The target, the putative HNH nuclease YajD from Bacillota: MTTEEIRLLIANGRIDKFYNRGAWRRKSKQILKRDNNECQIHKRRGKYARARNVHHIKELKDFPEFAYDDENLEAVCIQCHNKLHPEKLERLMKKEKKFINEERW

The starting nanobody: QVQLVESGGGLVQAGGSLRLSCAASGFTSSIRFTYWYRQAPGKEREWVAAITGSGRSTRYADSVKGRFTISRDNAKNTVYLQMNSLKPEDTAVYYCNVFVVPQYRDSKDYWGQGTQVTVSA

Structure prediction before any mutation:
Amino acid sequence: MTTEEIRLLIANGRIDKFYNRGAWRRKSKQILKRDNNECQIHKRRGKYARARNVHHIKELKDFPEFAYDDENLEAVCIQCHNKLHPEKLERLMKKEKKFINEERW
Amino acid sequence: QVQLVESGGGLVQAGGSLRLSCAASGFTSSIRFTYWYRQAPGKEREWVAAITGSGRSTRYADSVKGRFTISRDNAKNTVYLQMNSLKPEDTAVYYCNVFVVPQYRDSKDYWGQGTQVTVSA
């Protein structure tokens, strides 16, 4: 997916379509293998958690040019992934939910 | 101690060129990204260009594409911004920003103090 295509998805509020593409799924598998299926956020804190997802260190909406750059990607566990994607948590909780302020730092 | 030292700013006529440098020292962790930002008087700081730590990927704001080139000399741990075909609209304080991912701490940004670029008509 080109940078211009990603910008169009961002403008239309459809970033979900980027994450569903085969190119992203292939890249995510490469990064999970590179990172030995370890959550890199936990690893930096001297802890272990199994990584299940890959996240953009610099957000896709701000740096679509870095979308597939290995240096902009790292493996993360589900807990860290949900913390990094509050929009997803907000949608899951739209039925009766606010962000938890104690998670601010 | 960690330092970012920007240099290369100055006064130049429209159509001219300048080369900015951002020299990094004292970092014990790999620099993952280096950025140039600029801020004109009365305006918000805006991103200009970015380069990865390896130099493999670069990105530019639309307003500078084709005129500015970001590059890296890993032996000197220095990032450059070559600015060609300068316009008065490029007048700003230019800031270097580095993003590091330490081995045992959360990631962090570091900022330089800025270097003034003034482009006269």

The site considered here comprised the target's helical R44 and R45, strand residue E74, and loops bearing hydrophobic I57, F63 and F66 among K58, E65, D69, E71 and N72. Numbering is sequential along each chain, with no antibody scheme. All structures and binding effects were computed, and only experiments could confirm them. Each step altered the working design, the best so far, beginning with a nanobody that had no reliable pose on the target.

## Step 1

The F33Q, S57T and R59Y variant was impaired in predicted binding. The changes removed a ring from CDR1 and a positive charge from CDR2, but neither design could be placed well enough to explain the loss.

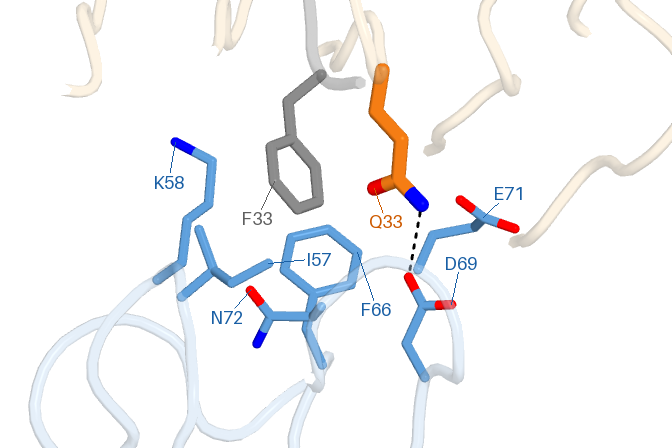
F33Q near target I57, K58 and F66, with the old side chain gray, the new one orange and target residues blue. These views use one predicted model apiece and draw its polar contacts as dashes; only those that persist from model to model count as bonds in the text.

## Step 2

Once A50W and D106Y were made, the modelled grip was looser than the working design's. Large aromatics entered CDR2 and CDR3 without producing a dependable pose.

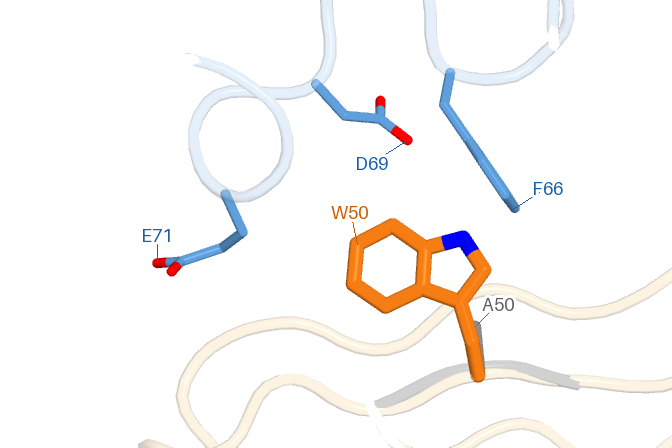
A50W near target F66, D69 and E71, with the old binder overlaid on the new pose.

## Step 3

S57P, R59A and Y104F left predicted affinity about the same. The pose remained uncertain despite a rigid proline in CDR2, and the changes were not kept.

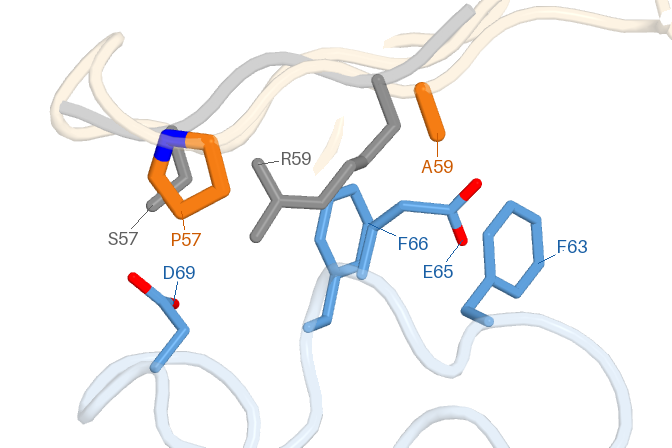
R59A and S57P with target F63, E65, F66 and D69.

## Step 4

F33T, S54K and Y104V yielded a looser predicted binder. Small branched side chains replaced two rings and CDR2 gained a charge, with no trustworthy contacts to show which mattered.

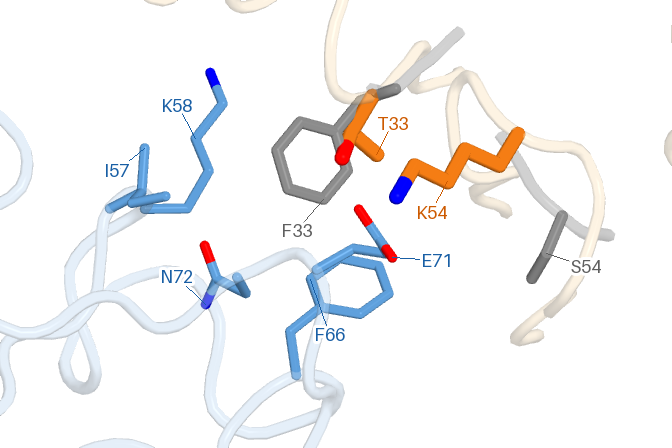
F33T and S54K with target I57, K58, F66, E71 and N72.

## Step 5

The binder bearing A50Q and Y104K was expected to stick worse than the working design. Both new side chains were flexible and polar, and their placement was unresolved.

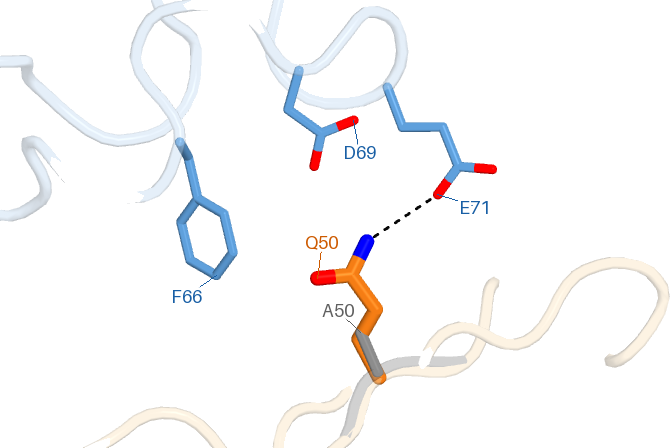
A50Q near target F66, D69 and E71, with the old binder overlaid on the new pose.

## Step 6

Taken together, F33W and S54I appeared to disfavor computed binding. Extra hydrophobic bulk in CDR1 and CDR2 did not settle the pose, and the starting sequence remained the working design.

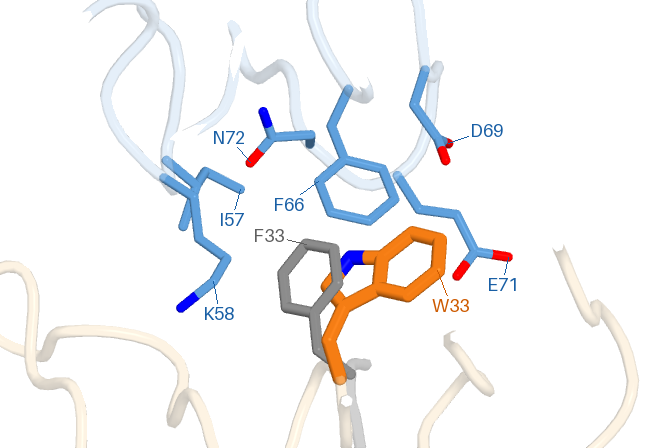
F33W with target I57, K58, F66, D69, E71 and N72.

## Step 7

The R59K and F99Y variant showed improved predicted binding, and a credible pose emerged. In CDR2, K59 formed a salt bridge with target E65, lay against F63 and E65, and hydrogen-bonded to the D62 backbone. Lysine's hydrocarbon stem and charged tip plausibly suited this aromatic and acidic patch, though arginine offers similar chemistry. In CDR3, Y99 only grazed target I57. Neither change could be credited alone, and both were carried forward.

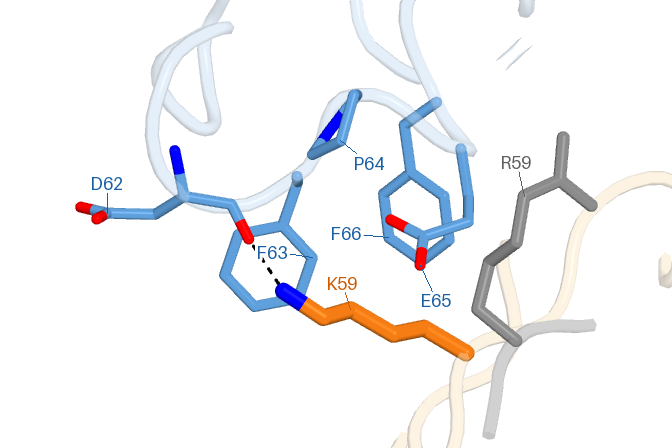
R59K with target D62, F63, P64, E65 and F66.

## Step 8

With R32P, R56Y and P102K made, the predicted grip became far looser and the pose uncertain. In CDR1, R32 had rested against target E71 and hydrogen-bonded to its backbone, despite the nearby positive charge of target R34. Binder R56 and P102 had merely brushed target D69 and R44, respectively. Proline cannot donate a hydrogen bond and may also have distorted CDR1.

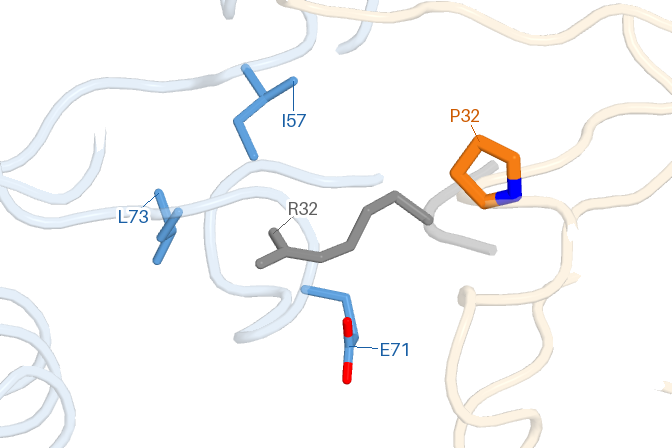
R32P with target I57, E71 and L73.

## Step 9

The CDR3 changes Q103R, Y104F and R105E boosted predicted affinity and joined the working design. All three old residues had only skimmed target R44. Now R103 lay along R44, hydrogen-bonded to its backbone, and used its own backbone to bond to target R45. F104 packed against R45, which E105 touched lightly. Closer packing and the charge reversal at 105 may have suited this basic helix.

The pose also shifted. Binder W47 met target E65 and binder A50 met F63, while binder R32 left E71 for the vicinity of R44 and binder F33 lost I57.

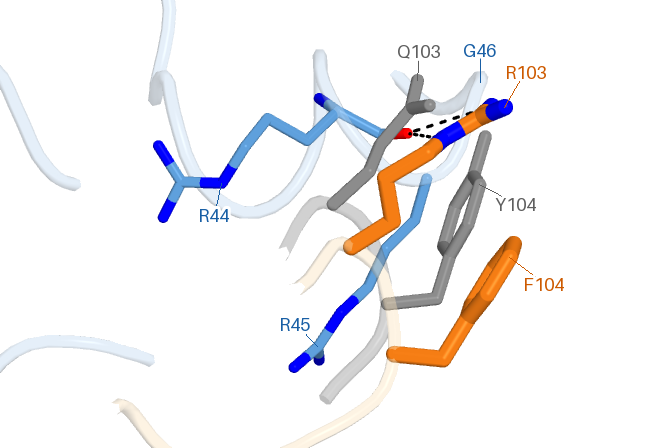
Q103R and Y104F near target R44, R45 and G46, with the old binder overlaid on the new pose.

## Step 10

F33Y, F104V and E105Q yielded a far looser predicted binder with no reliable pose. F33 had nestled against target K58, F66 and N72, where an added hydroxyl may have fitted poorly. Valine also removed the ring that had covered target R45, whereas E105 had little contact to lose.

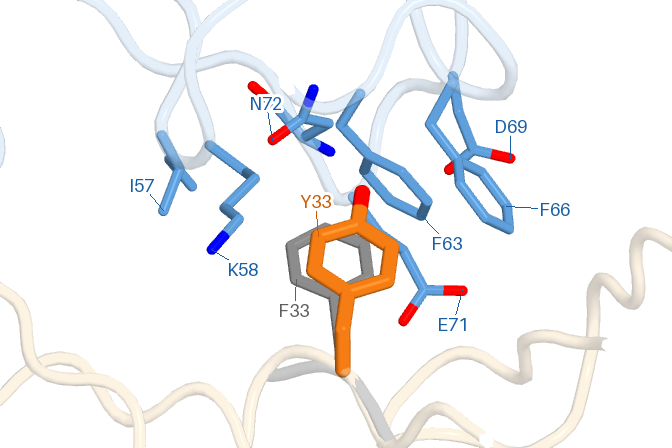
F33Y near target K58, F63, F66 and N72, with the variant overlaid on the earlier pose.

## Step 11

The binder bearing F33K and Y99F was predicted to stick far worse and could no longer be placed. Lysine put a positive charge where F33 had met target K58. In the working design, Y99 packed against target I57 and K58 and hydrogen-bonded to the I57 backbone. Charge repulsion, loss of the tyrosine hydroxyl, or both could explain the decline.

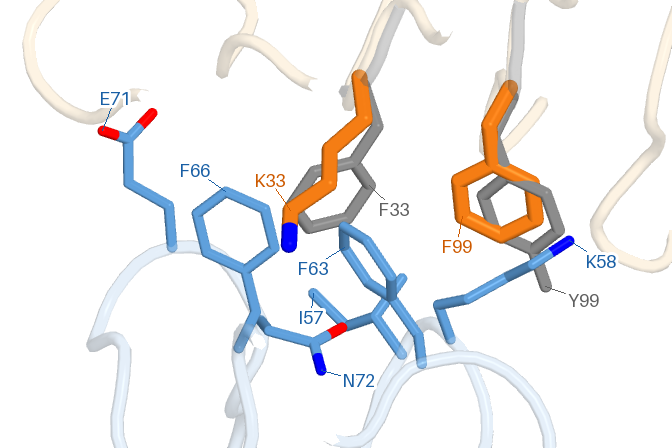
F33K and Y99F near target I57, K58 and F66, with the variant overlaid on the earlier pose.

## Step 12

Together, F33D, S57N and E105R appeared strongly to disfavor modelled binding, leaving the pose undefined. Aspartate probably could not replace the packing of F33, even beside positive target K58. The changes also removed the serine bonded to target D69 and put arginine where E105 had grazed target R45.

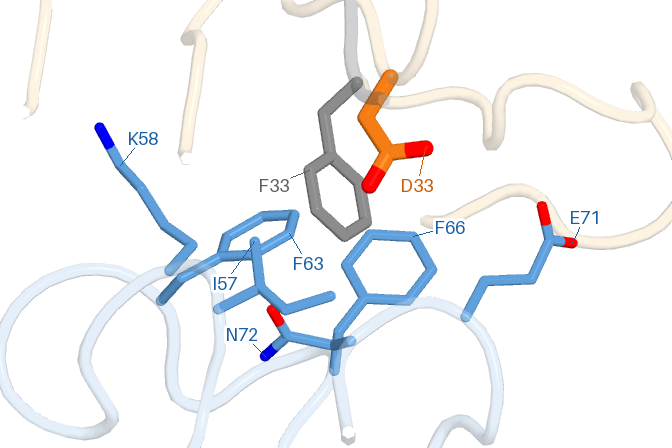
F33D near target K58, F63, F66 and N72, with the variant overlaid on the earlier pose.

## Step 13

In predicted binding, the R32K and D109P variant was severely impaired, with no dependable pose. Lysine preserved the positive charge that had sat near target R44. Proline seemed the likelier cause, since it removed the salt bridge from D109 to target K58 and constrained the CDR3 backbone, but it was not tested alone.

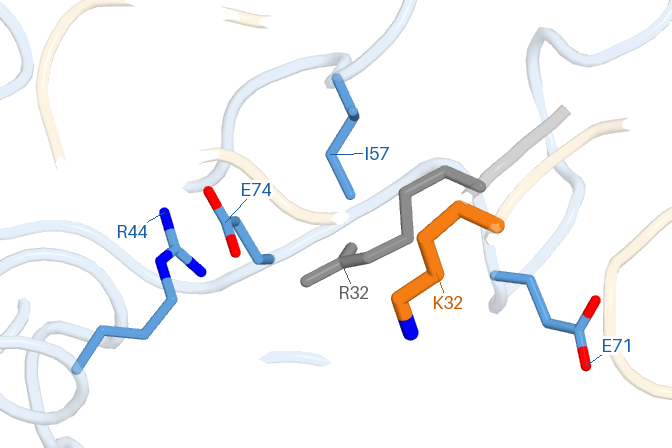
R32K with target R44, I57, E71 and E74.

## Step 14

Once S54N, R56G and S57T were made in CDR2, the computed grip loosened greatly and the pose became unreliable. S54 had hydrogen-bonded to target E71 through both side chain and backbone, R56 had brushed E71, and S57 had bonded to target D69. Larger replacements for the serines, or glycine's flexibility, may have upset this arrangement.

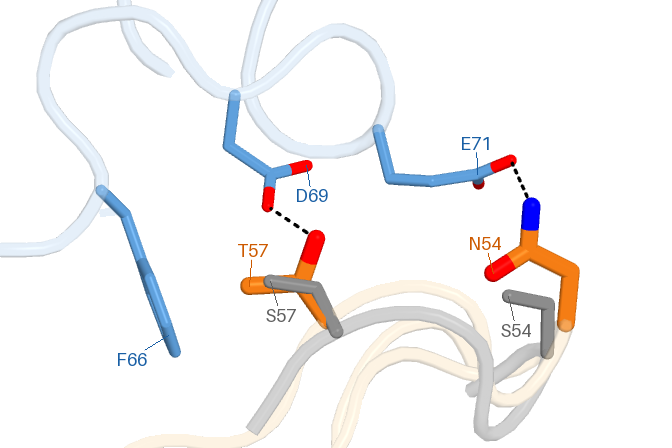
S57T and S54N with target F66, D69 and E71.

## Step 15

K59R and Y99H sharply compromised predicted affinity. K59 had lain against target E65 and F66. R59 made a salt bridge to E65, packed against F63 and bonded to the D62 backbone, but approached the target's positive R7. The smaller H99 only skimmed target I57 and K58, losing tyrosine's packing and hydrogen bond. That loss, perhaps with repulsion from R7, seemed to outweigh the gains, which included new packing by binder F33 and Y35.

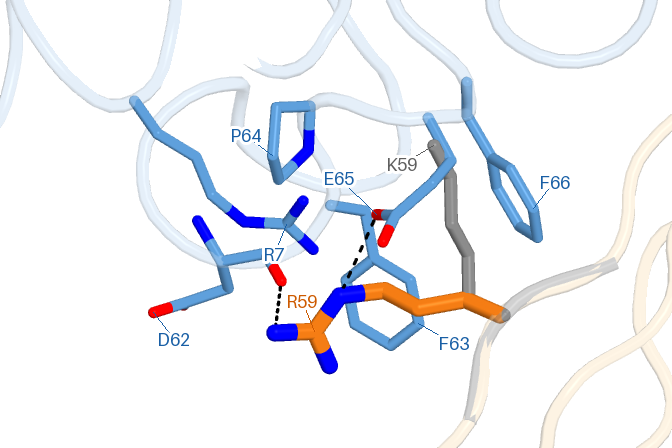
K59R near target R7, D62, F63 and E65, with the old binder overlaid on the new pose.

## Step 16

Y35K, F104Y and E105W yielded a looser predicted binder. In CDR1, K35 retained contact with target F63 and bonded to the D62 backbone, but brought its charge near target K58. Y104 stayed against target R45, and W105 traded a glancing contact for packing against target I41, C80, K83 and L84.

Elsewhere, binder F33 exchanged target F66 for E71, S54 lost its backbone bond to E71, and R103 lost its packing against R44. Repulsion at position 35 may have outweighed the tryptophan's added surface.

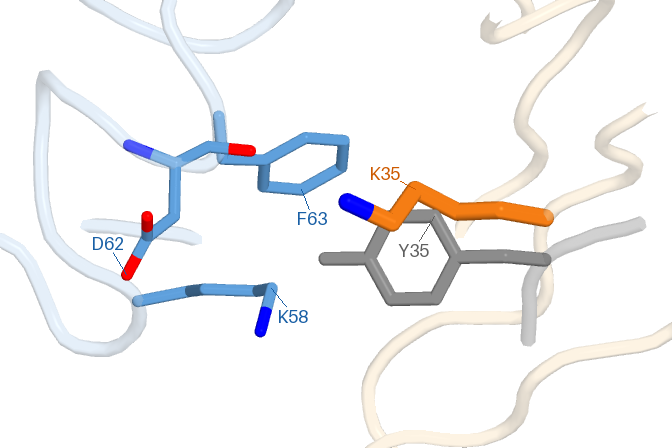
Y35K with target K58, D62 and F63.

## Step 17

The binder bearing S54A and V101F was expected to stick about as well as the working design, and was not kept. A54 preserved the backbone bond to target E71 but lacked serine's side-chain bond. F101 packed against target R44 and I57, which valine had scarcely reached. As the pose shifted, CDR1 gained contacts while binder W47 and A50 lost theirs, so gains and losses may have cancelled.

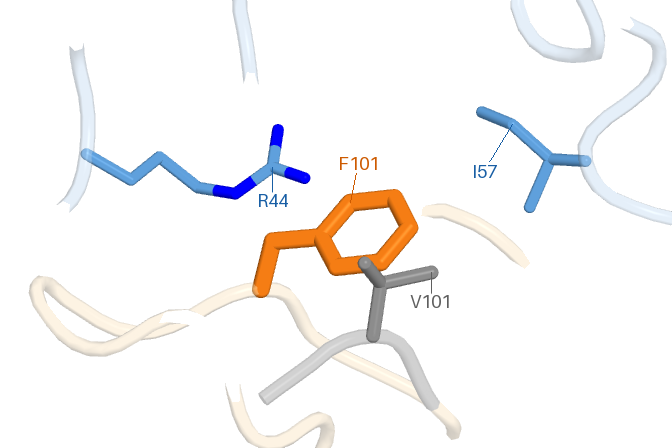
V101F with target R44 and I57.

## Step 18

Taken together, Y35T, F104Y and S107P appeared greatly to favor predicted binding, and all were kept. T35 only brushed target K58 and F63, whereas Y35 had packed against F63. Y104 remained against target R45, and position 107 made no lasting contact before or after. Binder R103 gained packing against R45, F33 exchanged target F66 for E71, and S54 lost its backbone bond to E71.

These contacts did not explain so large a gain. Threonine may have eased crowding without adding lysine's charge, or proline may have stiffened CDR3.

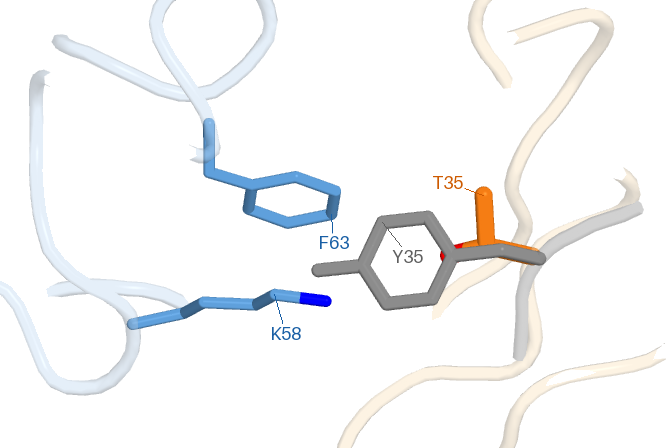
Y35T with target K58 and F63.

## The resulting design

The design from step 18 was the best overall, with a confidently modelled interface and far better predicted binding than the start. It carried Y35T, R59K, F99Y, Q103R, R105E and S107P, with position 104 restored to tyrosine.

Its sequence: QVQLVESGGGLVQAGGSLRLSCAASGFTSSIRFTTWYRQAPGKEREWVAAITGSGRSTKYADSVKGRFTISRDNAKNTVYLQMNSLKPEDTAVYYCNVYVVPRYEDPKDYWGQGTQVTVSA

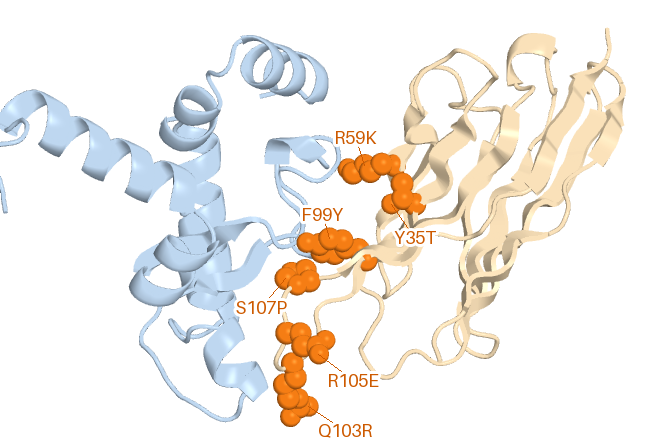
The final complex, with the target pale blue, the binder pale orange and side chains that differ from the start as orange spheres.

The predictions favored an aromatic center on the binder: phenylalanine at 33 against target K58, F63, E71 and N72, and tyrosine at 99 against I57 and K58, bonded to the I57 backbone. Aspartate at 109 supplied a countercharge for target K58.

Along the target's acidic loop, they favored small hydrogen-bonding side chains, with binder T52 and S54 engaging E71 and S57 engaging D69, supported by a salt bridge from R56 to E71. Binder W47, A50 and K59 covered the target's F63, E65 and F66. At the target's R44 and R45, the favored arrangement was arginine at 103 with an aromatic ring at 104. The best design also paired a small neutral residue at 35 with proline at 107.

The predictions argued against replacing binder F33, Y99, S57 or D109, placing proline at 32, or adding positive charge beside target K58. Because every step combined changes, each of these single-position preferences remained an inference.